Nanobody variants against a purine nucleoside phosphorylase

The target was purine nucleoside phosphorylase from Alphaproteobacteria: MLKPIEAAALARLPNIRHGFFTRAGGVSEGLYVGLNCGPGSADVPANVAENRARVARHLGGSHSDVTTVYQVHSGDAVALGAPVDPNARPKADAIVTATPGLVIGILTADCTPVLFADPEAGIVAAAHAGWRGAVAGVLEATVAEMEKLGAARNRIVAAIGPCINQVSYEVGPDFVATLLESCASNETFLARNSPEERAHFDLPGFVAKRLQDCGLGGVERQSPCTYVNESKFFSFRRSQHRSEGDYGRQISAIVVA

The starting binder was a nanobody (VHH): QVQLVESGGGMVQPGGSLRLSCAASGFTSSTLGESWVRRAPGKGPEWVSVINFNVNIPSYADSVEGRFTISRDNAKNTLYLQMNSLKPEDTALYYCARKEKGPGIPRFYWGQGTQVTVSS

Predicted starting complex, target first:
Amino acid sequence: MLKPIEAAALARLPNIRHGFFTRAGGVSEGLYVGLNCGPGSADVPANVAENRARVARHLGGSHSDVTTVYQVHSGDAVALGAPVDPNARPKADAIVTATPGLVIGILTADCTPVLFADPEAGIVAAAHAGWRGAVAGVLEATVAEMEKLGAARNRIVAAIGPCINQVSYEVGPDFVATLLESCASNETFLARNSPEERAHFDLPGFVAKRLQDCGLGGVERQSPCTYVNESKFFSFRRSQHRSEGDYGRQISAIVVA
Amino acid sequence: QVQLVESGGGMVQPGGSLRLSCAASGFTSSTLGESWVRRAPGKGPEWVSVINFNVNIPSYADSVEGRFTISRDNAKNTLYLQMNSLKPEDTALYYCARKEKGPGIPRFYWGQGTQVTVSS
Repeated sequence: MLKPIEAAALARLPNIRHGFFTRAGGVSEGLYVGLNCGPGSADVPANVAENRARVARHLGGSHSDVTTVYQVHSGDAVALGAPVDPNARPKADAIVTATPGLVIGILTADCTPVLFADPEAGIVAAAHAGWRGAVAGVLEATVAEMEKLGAARNRIVAAIGPCINQVSYEVGPDFVATLLESCASNETFLARNSPEERAHFDLPGFVAKRLQDCGLGGVERQSPCTYVNESKFFSFRRSQHRSEGDYGRQISAIVVA
Repeated sequence: QVQLVESGGGMVQPGGSLRLSCAASGFTSSTLGESWVRRAPGKGPEWVSVINFNVNIPSYADSVEGRFTISRDNAKNTLYLQMNSLKPEDTALYYCARKEKGPGIPRFYWGQGTQVTVSS
């Protein structure tokens, strides 16, 4: 049984269905146990296809799959009106659509998923915000694409889903230098316990700040950490720490009726 | 000398409420954020709630969402955690943590903790 996490602000919108899906309710096994939705993994393709079909059915979509893009940690967003060729997905890190019944989604394993809706205009979006994409403006690009389709910022509700939290997100000096060069006030998203330790980055806090600065009608945040909650989420950082060689991806998805 | 002092812990029955306080003193730099962290018996640290002063949205652990509320009194330089509908799994040592701007990467400072025990 699928058990997605839902944001209250999106769940109360009558023409919007959404979910930040966990590992629960899928058919995959081994490293990918549960609801692995990542076609770029080494999982059995038929299992990934079945998992994605379950998500599409759960959200009541018009198609048997969730529309996703080929994520490259960029700042790019794309507007789509129909399902894409799964073998030739556009390179982008966010999807925007006004097409009723088109379930769109993005894949994560520690990066921040963000779901957006303008319920009056009937426009939804999903964005994959890793630190590079967030610095490069993927969230701002997503809002801009929504506006091109007719959304208004003061009507847009955004929900931040589960991702790696600051306690688990150790980062190196090159990361810190890049982050602070982009904006000195980004120091507020860094911390360490002593000068000898590496810094830890507050990715969901950074994403929340970027969304706050977009002037949206509302922003909501889900708290669970993907690294520490192994039973619910896949995590790239966790797979590296265990030398597992590959990892599954959860999907975060949204649809306008 | 910087100091964070938690108070307000104690024993309470399931369903009860407590309000934790964390008084800060001696800090000479700008505070960037504050948080509550708990450590239950036999478990690692859990970040219960976080305020980042540059973000309007506080965060909460999934296990406490809807039951706990983080707040701050700027005049008293004191952080609070209102804990309602307490459950036995909320039993833990609760610490406040404060993130301070420094000459380099911001640093966490920690209090000594206050014990919360939820038991019949």

The site centred on a target loop, Leu190 to Asn193, and the helical residues just before it, Glu187 to Phe189. Other helical segments supplied Gln166, Val167, Val176, Lys209 and Gln212, and the surface extended to Arg221 on a strand and Lys232 in a loop. The nanobody met it with all three CDRs and a few framework residues. Numbering is sequential along each chain and follows no antibody scheme. All structures and binding outcomes here were predicted by computer, and none was measured. Each trial made one mutation in the parent, meaning the best design up to that point.

The first trial, L32H, changed a CDR1 leucine that rested against the target's Thr188. The variant ranked lower than the parent and could not be placed reliably on the target. A flat, polar imidazole may be a poor substitute for leucine beside the threonine's methyl group.

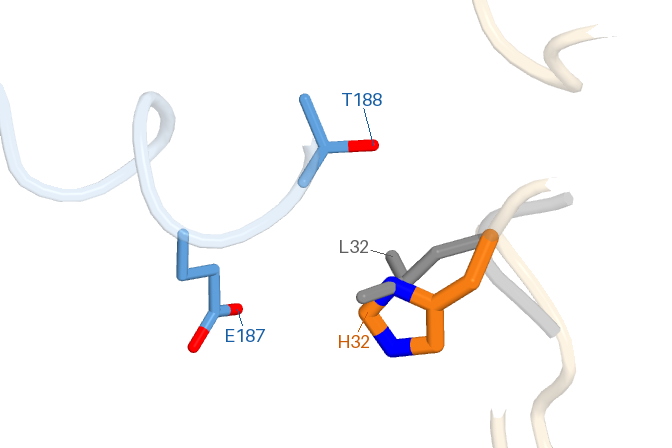
L32H laid onto the parent's pose, with the old side chain in gray, the new one in orange and the target's Glu187 and Thr188 in blue. The close-ups each come from a single predicted structure, whose polar contacts are dashed; the text follows the consensus of the predictions, so the two can differ.

In CDR3, I105Q replaced an isoleucine that lay against the target's Val176, Leu190, Ala191 and Arg192. The modelled interaction got much weaker, and no dependable pose emerged. That patch is largely nonpolar, so glutamine's amide would probably have given up water without finding good hydrogen-bond partners.

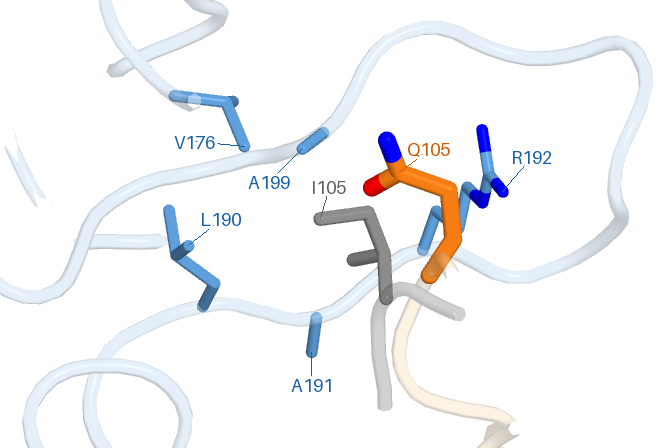
I105Q overlaid on the parent's pose, among target residues Val176, Leu190, Ala191, Arg192 and Ala199.

K99S shortened a CDR3 lysine that hydrogen-bonded to the backbone of the target's Thr188 and leaned on Ala191. It scored far below the parent, with its contacts left uncertain. Serine can also donate a hydrogen bond, but it presumably lacked the reach for either of lysine's interactions.

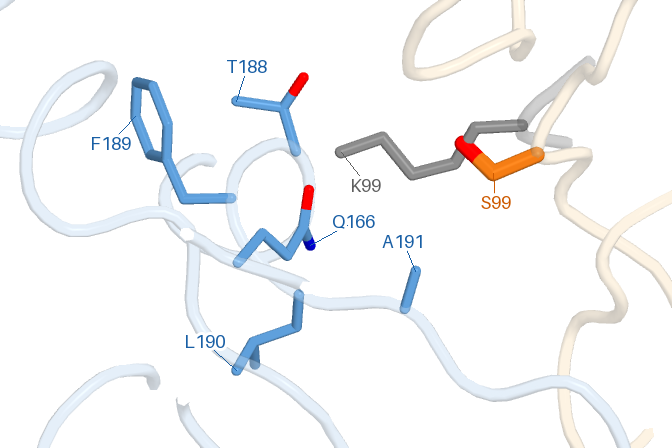
K99S on the parent's pose, with the target's Gln166 and Thr188 to Ala191.

I57W put a large aromatic side chain into CDR2, where isoleucine had touched the target's Val219. This came out far behind in the prediction. There was no trustworthy pose to inspect, though the indole may have been too bulky for the space available.

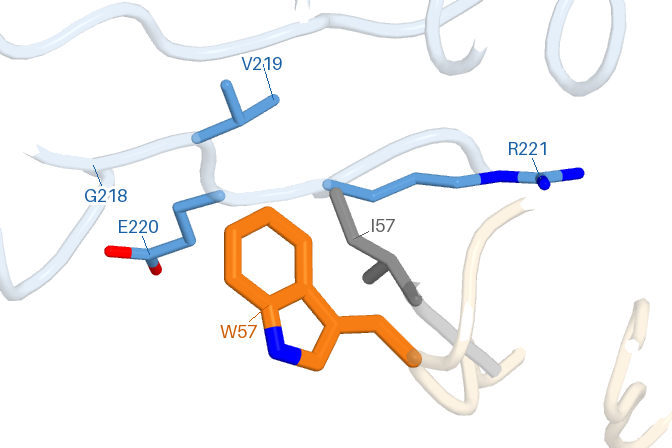
I57W beside target residues Gly218 to Arg221.

R107G removed the side chain of a CDR3 arginine that hydrogen-bonded to the backbone of the target's Asn193. The variant ranked far lower, and its placement was uncertain. Besides losing that bond, a glycine could have loosened the loop between the binder's Pro106 and Phe108, both of which paired with the target's main chain.

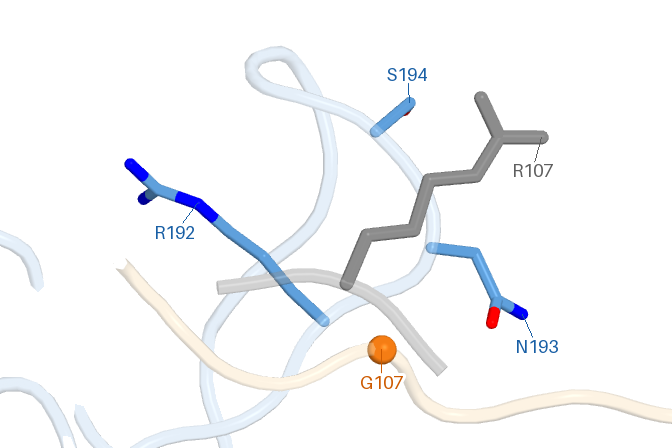
R107G with the target's Arg192, Asn193 and Ser194.

V55H altered a CDR2 valine that sat against the target's Phe189 and Lys209. The modelled interaction got weaker, with no clear binding geometry. A compact aliphatic group probably suited the phenyl ring and the lysine's hydrocarbon stem better than the larger, more polar histidine did.

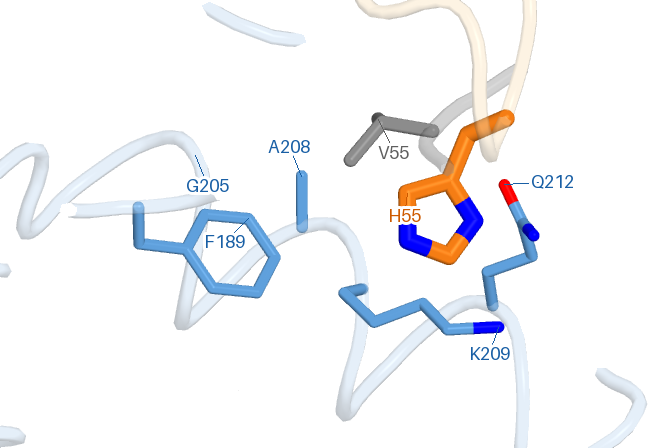
V55H superimposed on the parent's pose, near target residues Phe189, Ala208, Lys209 and Gln212.

I57V trimmed one carbon from the CDR2 isoleucine next to the target's Val219. It scored below the parent and gave no reliable pose. The penalty was milder than with tryptophan, and together the two suggested that isoleucine's size fitted here, either against the target or within the nanobody's own loop.

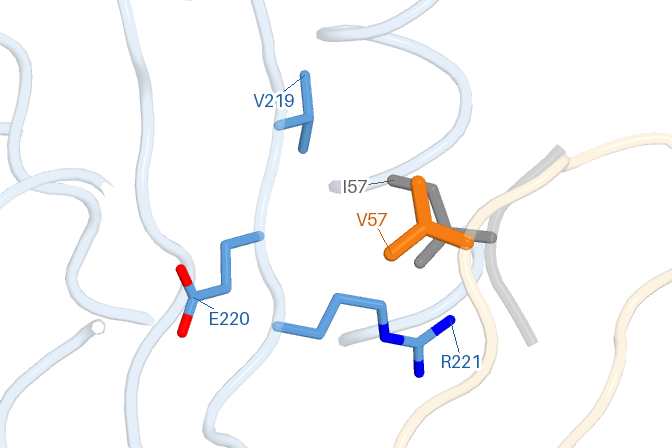
I57V next to the target's Val219, Glu220 and Arg221.

N54I exchanged a CDR2 asparagine, which both touched and hydrogen-bonded to the target's Thr188, for a nonpolar residue of similar size. It came out ahead in the prediction and became the parent. Ile54 gave up the hydrogen bond but stayed against Thr188 and also reached the target's Phe189 and Lys209, so covering this surface was apparently worth more than the polar contact.

Other contacts shifted with it. The binder's Val55 settled against the target's Gln212 and took over the backbone hydrogen bond that neighbouring Asn56 had made to it, while the binder's Phe108 gained contact with the target's Arg192. The binder's Ile57 and Ile105 lost touch with the target's Val219 and Val176, respectively.

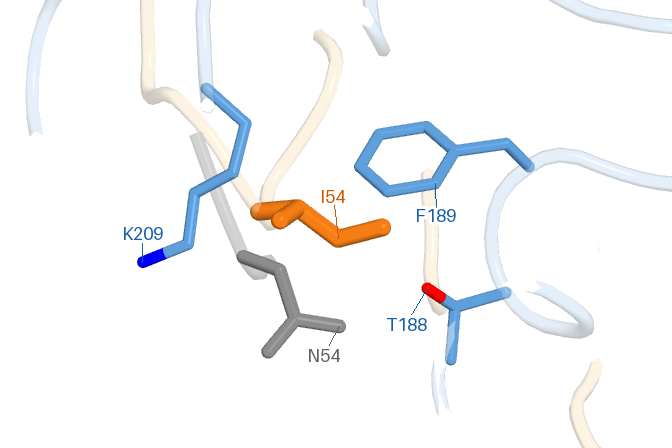
N54I with target residues Thr188, Phe189 and Lys209.

I105L moved the branch point of a CDR3 side chain that, in this parent, contacted the target's Leu190, Ala191, Arg192 and Ala199. The variant ranked higher, and the mutation was carried forward with N54I. Leu105 lay against the target's Val176 and Arg192, and the binder's Pro106 picked up contact with Ala191. Since leucine touched fewer residues, the gain may have come from better shape or an easier loop conformation. Unlike glutamine, it also kept the position nonpolar.

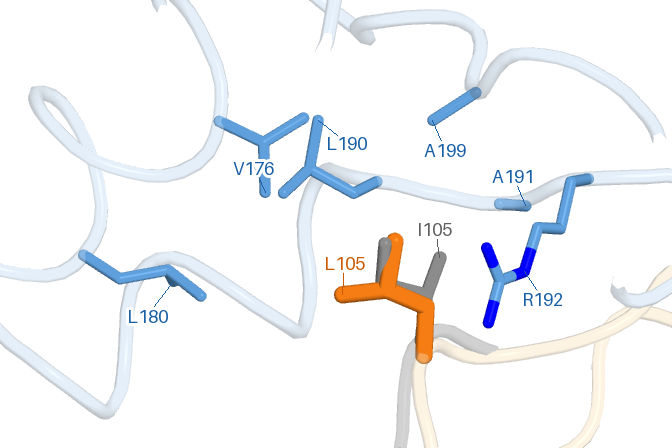
I105L among the target's Val176, Leu180, Leu190, Ala191, Arg192 and Ala199.

N52S shortened a CDR2 asparagine that hydrogen-bonded to the target's Asp202 in the parent. The modelled interaction got weaker. Ser52 made no consistent contact with the target, probably because it was too short to reach the carboxylate. The binder's Val55 also stopped packing against the target's Gln212, and the target's Ser223 lost both its contact with the binder's Ser59 and its backbone hydrogen bond with Tyr60. Asn52 may therefore have helped seat this whole side of the nanobody.

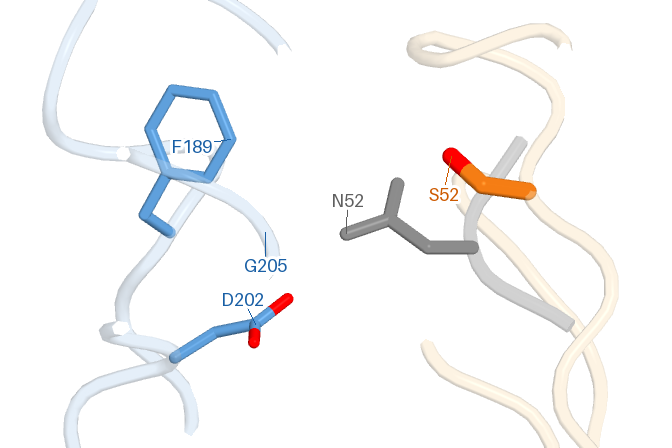
N52S near target residues Phe189, Asp202 and Gly205.

P106S replaced a CDR3 proline that nestled against the target's Glu187, Leu190 and Ala191 and formed a main-chain hydrogen bond with Arg192. It came out far behind in the prediction, without a convincing pose. Serine could in principle make the same backbone bond, which pointed to the ring's packing and rigidity as the likely losses.

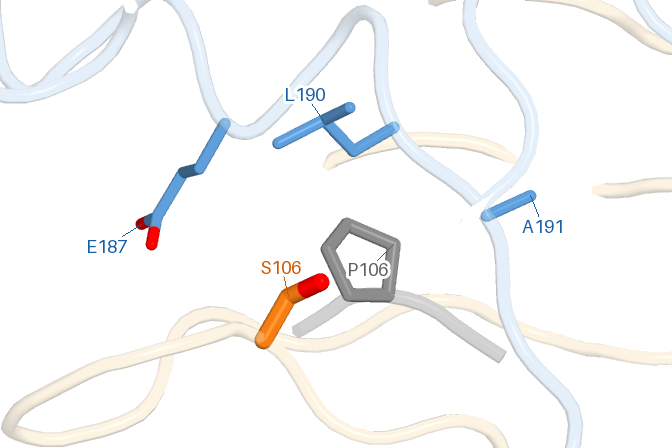
P106S with the target's Glu187, Leu190 and Ala191.

K101H changed the CDR3 lysine that formed a salt bridge with the target's Glu187. This variant scored far below the parent, and its contacts could not be assigned. Histidine is shorter and mostly uncharged at neutral pH, so it was unlikely to preserve the ion pair.

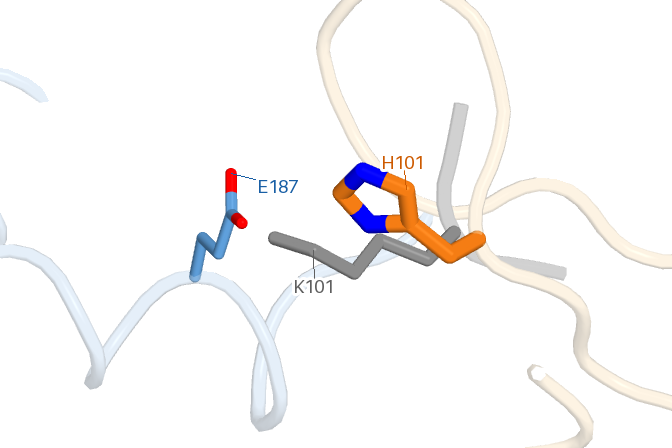
K101H and the target's Glu187.

F108S took the aromatic ring from a CDR3 residue that lay against the target's Gln166, Ala191 and Arg192 and shared a main-chain hydrogen bond with Arg192. The design ranked far lower and had no well-defined pose. Serine would probably have left that surface uncovered and the backbone pairing less supported.

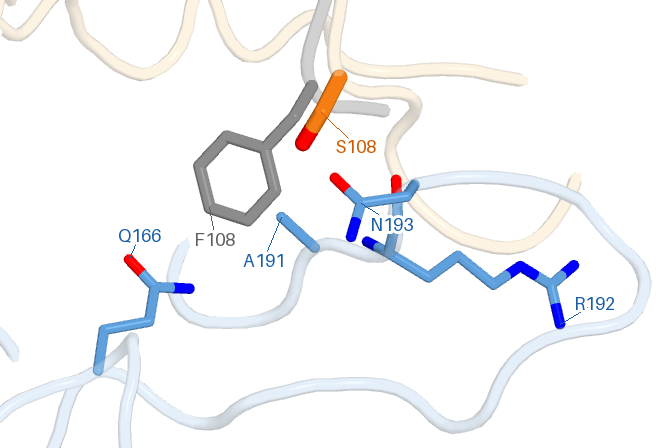
F108S laid onto the parent's pose, with target residues Gln166, Ala191, Arg192 and Asn193.

P58I replaced a CDR2 proline that only grazed the target's Ser223. It scored above the parent and was kept, joining N54I and I105L. Ile58 had no persistent contact with the target, while the binder's Ile54 drew away from the target's Lys209, and its Ser59 from Ser223. The contacts did not explain the gain, although freeing the backbone from proline's constraint was one possibility.

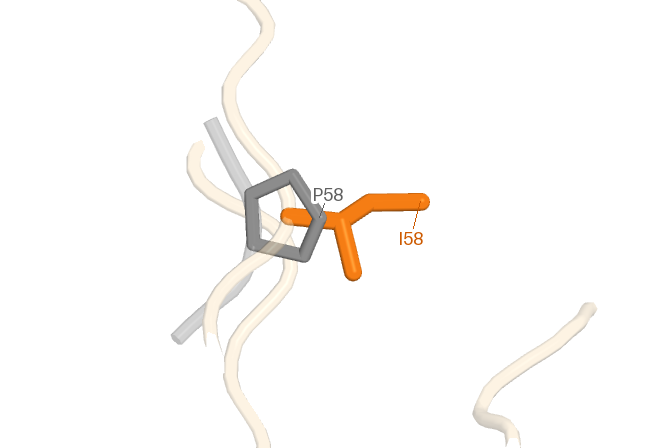
P58I, with no target residue close enough to be drawn.

P106E put an acidic residue in place of the CDR3 proline, which still touched the target's Glu187, Leu190 and Ala191 and paired with the backbone of Arg192. The modelled interaction got much weaker, leaving no reliable pose. As with serine, losing the ring was the simplest explanation, and repulsion from Glu187 may have added to it.

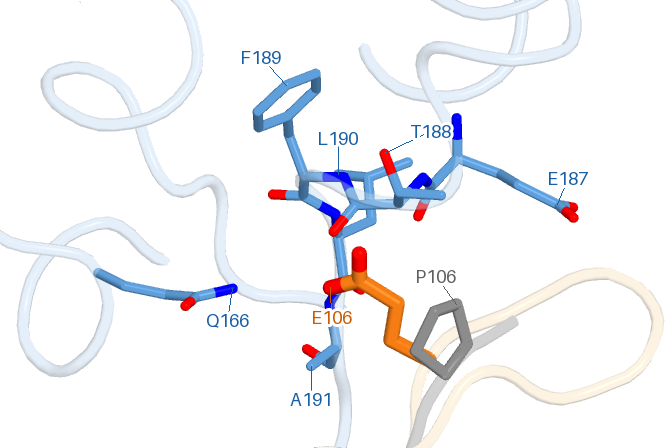
P106E overlaid on the parent's pose, beside the target's Gln166 and Glu187 to Ala191.

S59R lengthened a CDR2 serine that made only glancing contact with the target's Arg221 and Ser223. It came out far behind in the prediction and could not be positioned with confidence. A long cation might have crowded this spot or been repelled by Arg221.

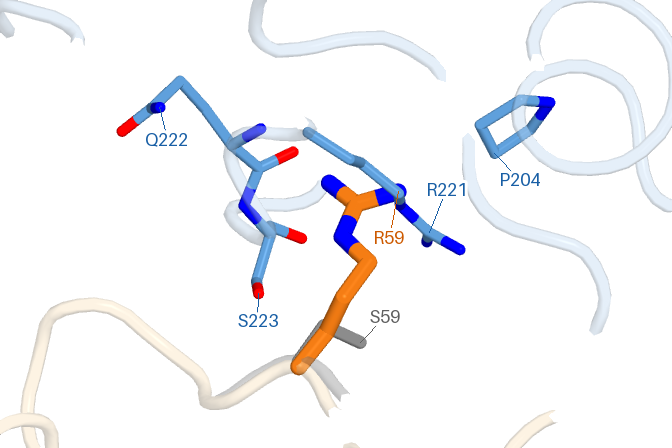
S59R on the parent's pose, near target residues Pro204, Arg221, Gln222 and Ser223.

F108R swapped in a charged side chain for the CDR3 phenylalanine that covered the target's Gln166, Ala191 and Arg192 and bonded to the Arg192 backbone. The variant ranked far lower, with no dependable pose. Taken with F108S, this suggested that the position needed a nonpolar ring and that bulk alone would not do. A positive charge beside Arg192 may have been a further cost.

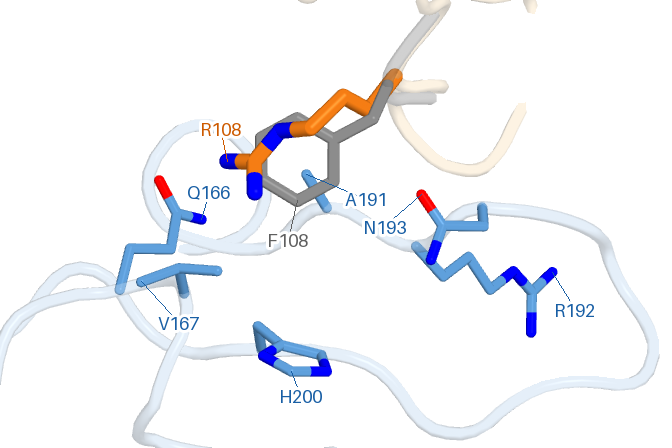
F108R superimposed on the parent's pose, with the target's Gln166, Val167, Ala191, Arg192, Asn193 and His200.

The best design overall carried N54I, P58I and I105L. It ranked far higher than the start, and its interface was predicted with moderate confidence. Its sequence was: QVQLVESGGGMVQPGGSLRLSCAASGFTSSTLGESWVRRAPGKGPEWVSVINFIVNIISYADSVEGRFTISRDNAKNTLYLQMNSLKPEDTALYYCARKEKGPGLPRFYWGQGTQVTVSS

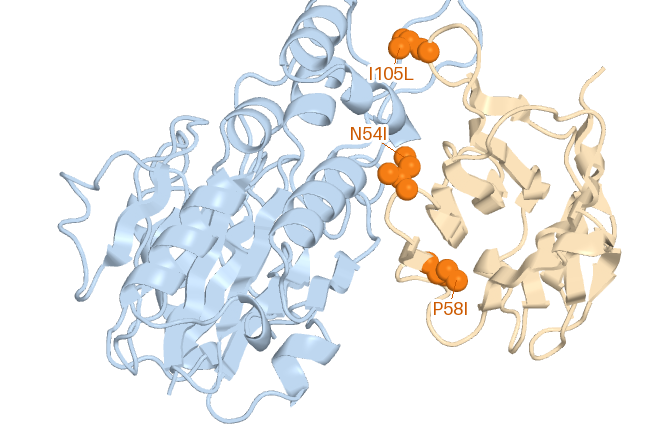
The whole final complex, with the target in pale blue, the binder in pale orange and the side chains that differ from the start as orange spheres.

On this target, the predictions favored a CDR3 laid along the target's Glu187 to Asn193. The binder's Pro106 and Phe108 supplied rings for packing and paired with the backbone of the target's Arg192. Long basic side chains were preferred around them, with the binder's Lys99 and Arg107 reaching the target's main chain and Lys101 meeting the target's Glu187. Binder position 105 did best as an aliphatic residue, with leucine ahead of isoleucine.

Elsewhere on the binder, the predictions favored aliphatic residues at 32, 54 and 55, over the surface formed by the target's Thr188, Phe189 and Lys209, and an asparagine at 52 to reach the target's Asp202. They also preferred isoleucine at 57 and 58 and a small serine at 59, though these made little direct contact in the end. The changes they disfavored were polar replacements for the nonpolar contacts, shorter side chains where a hydrogen bond or salt bridge needed reach, extra bulk at 57 or 59, and charges placed beside like charges on the target.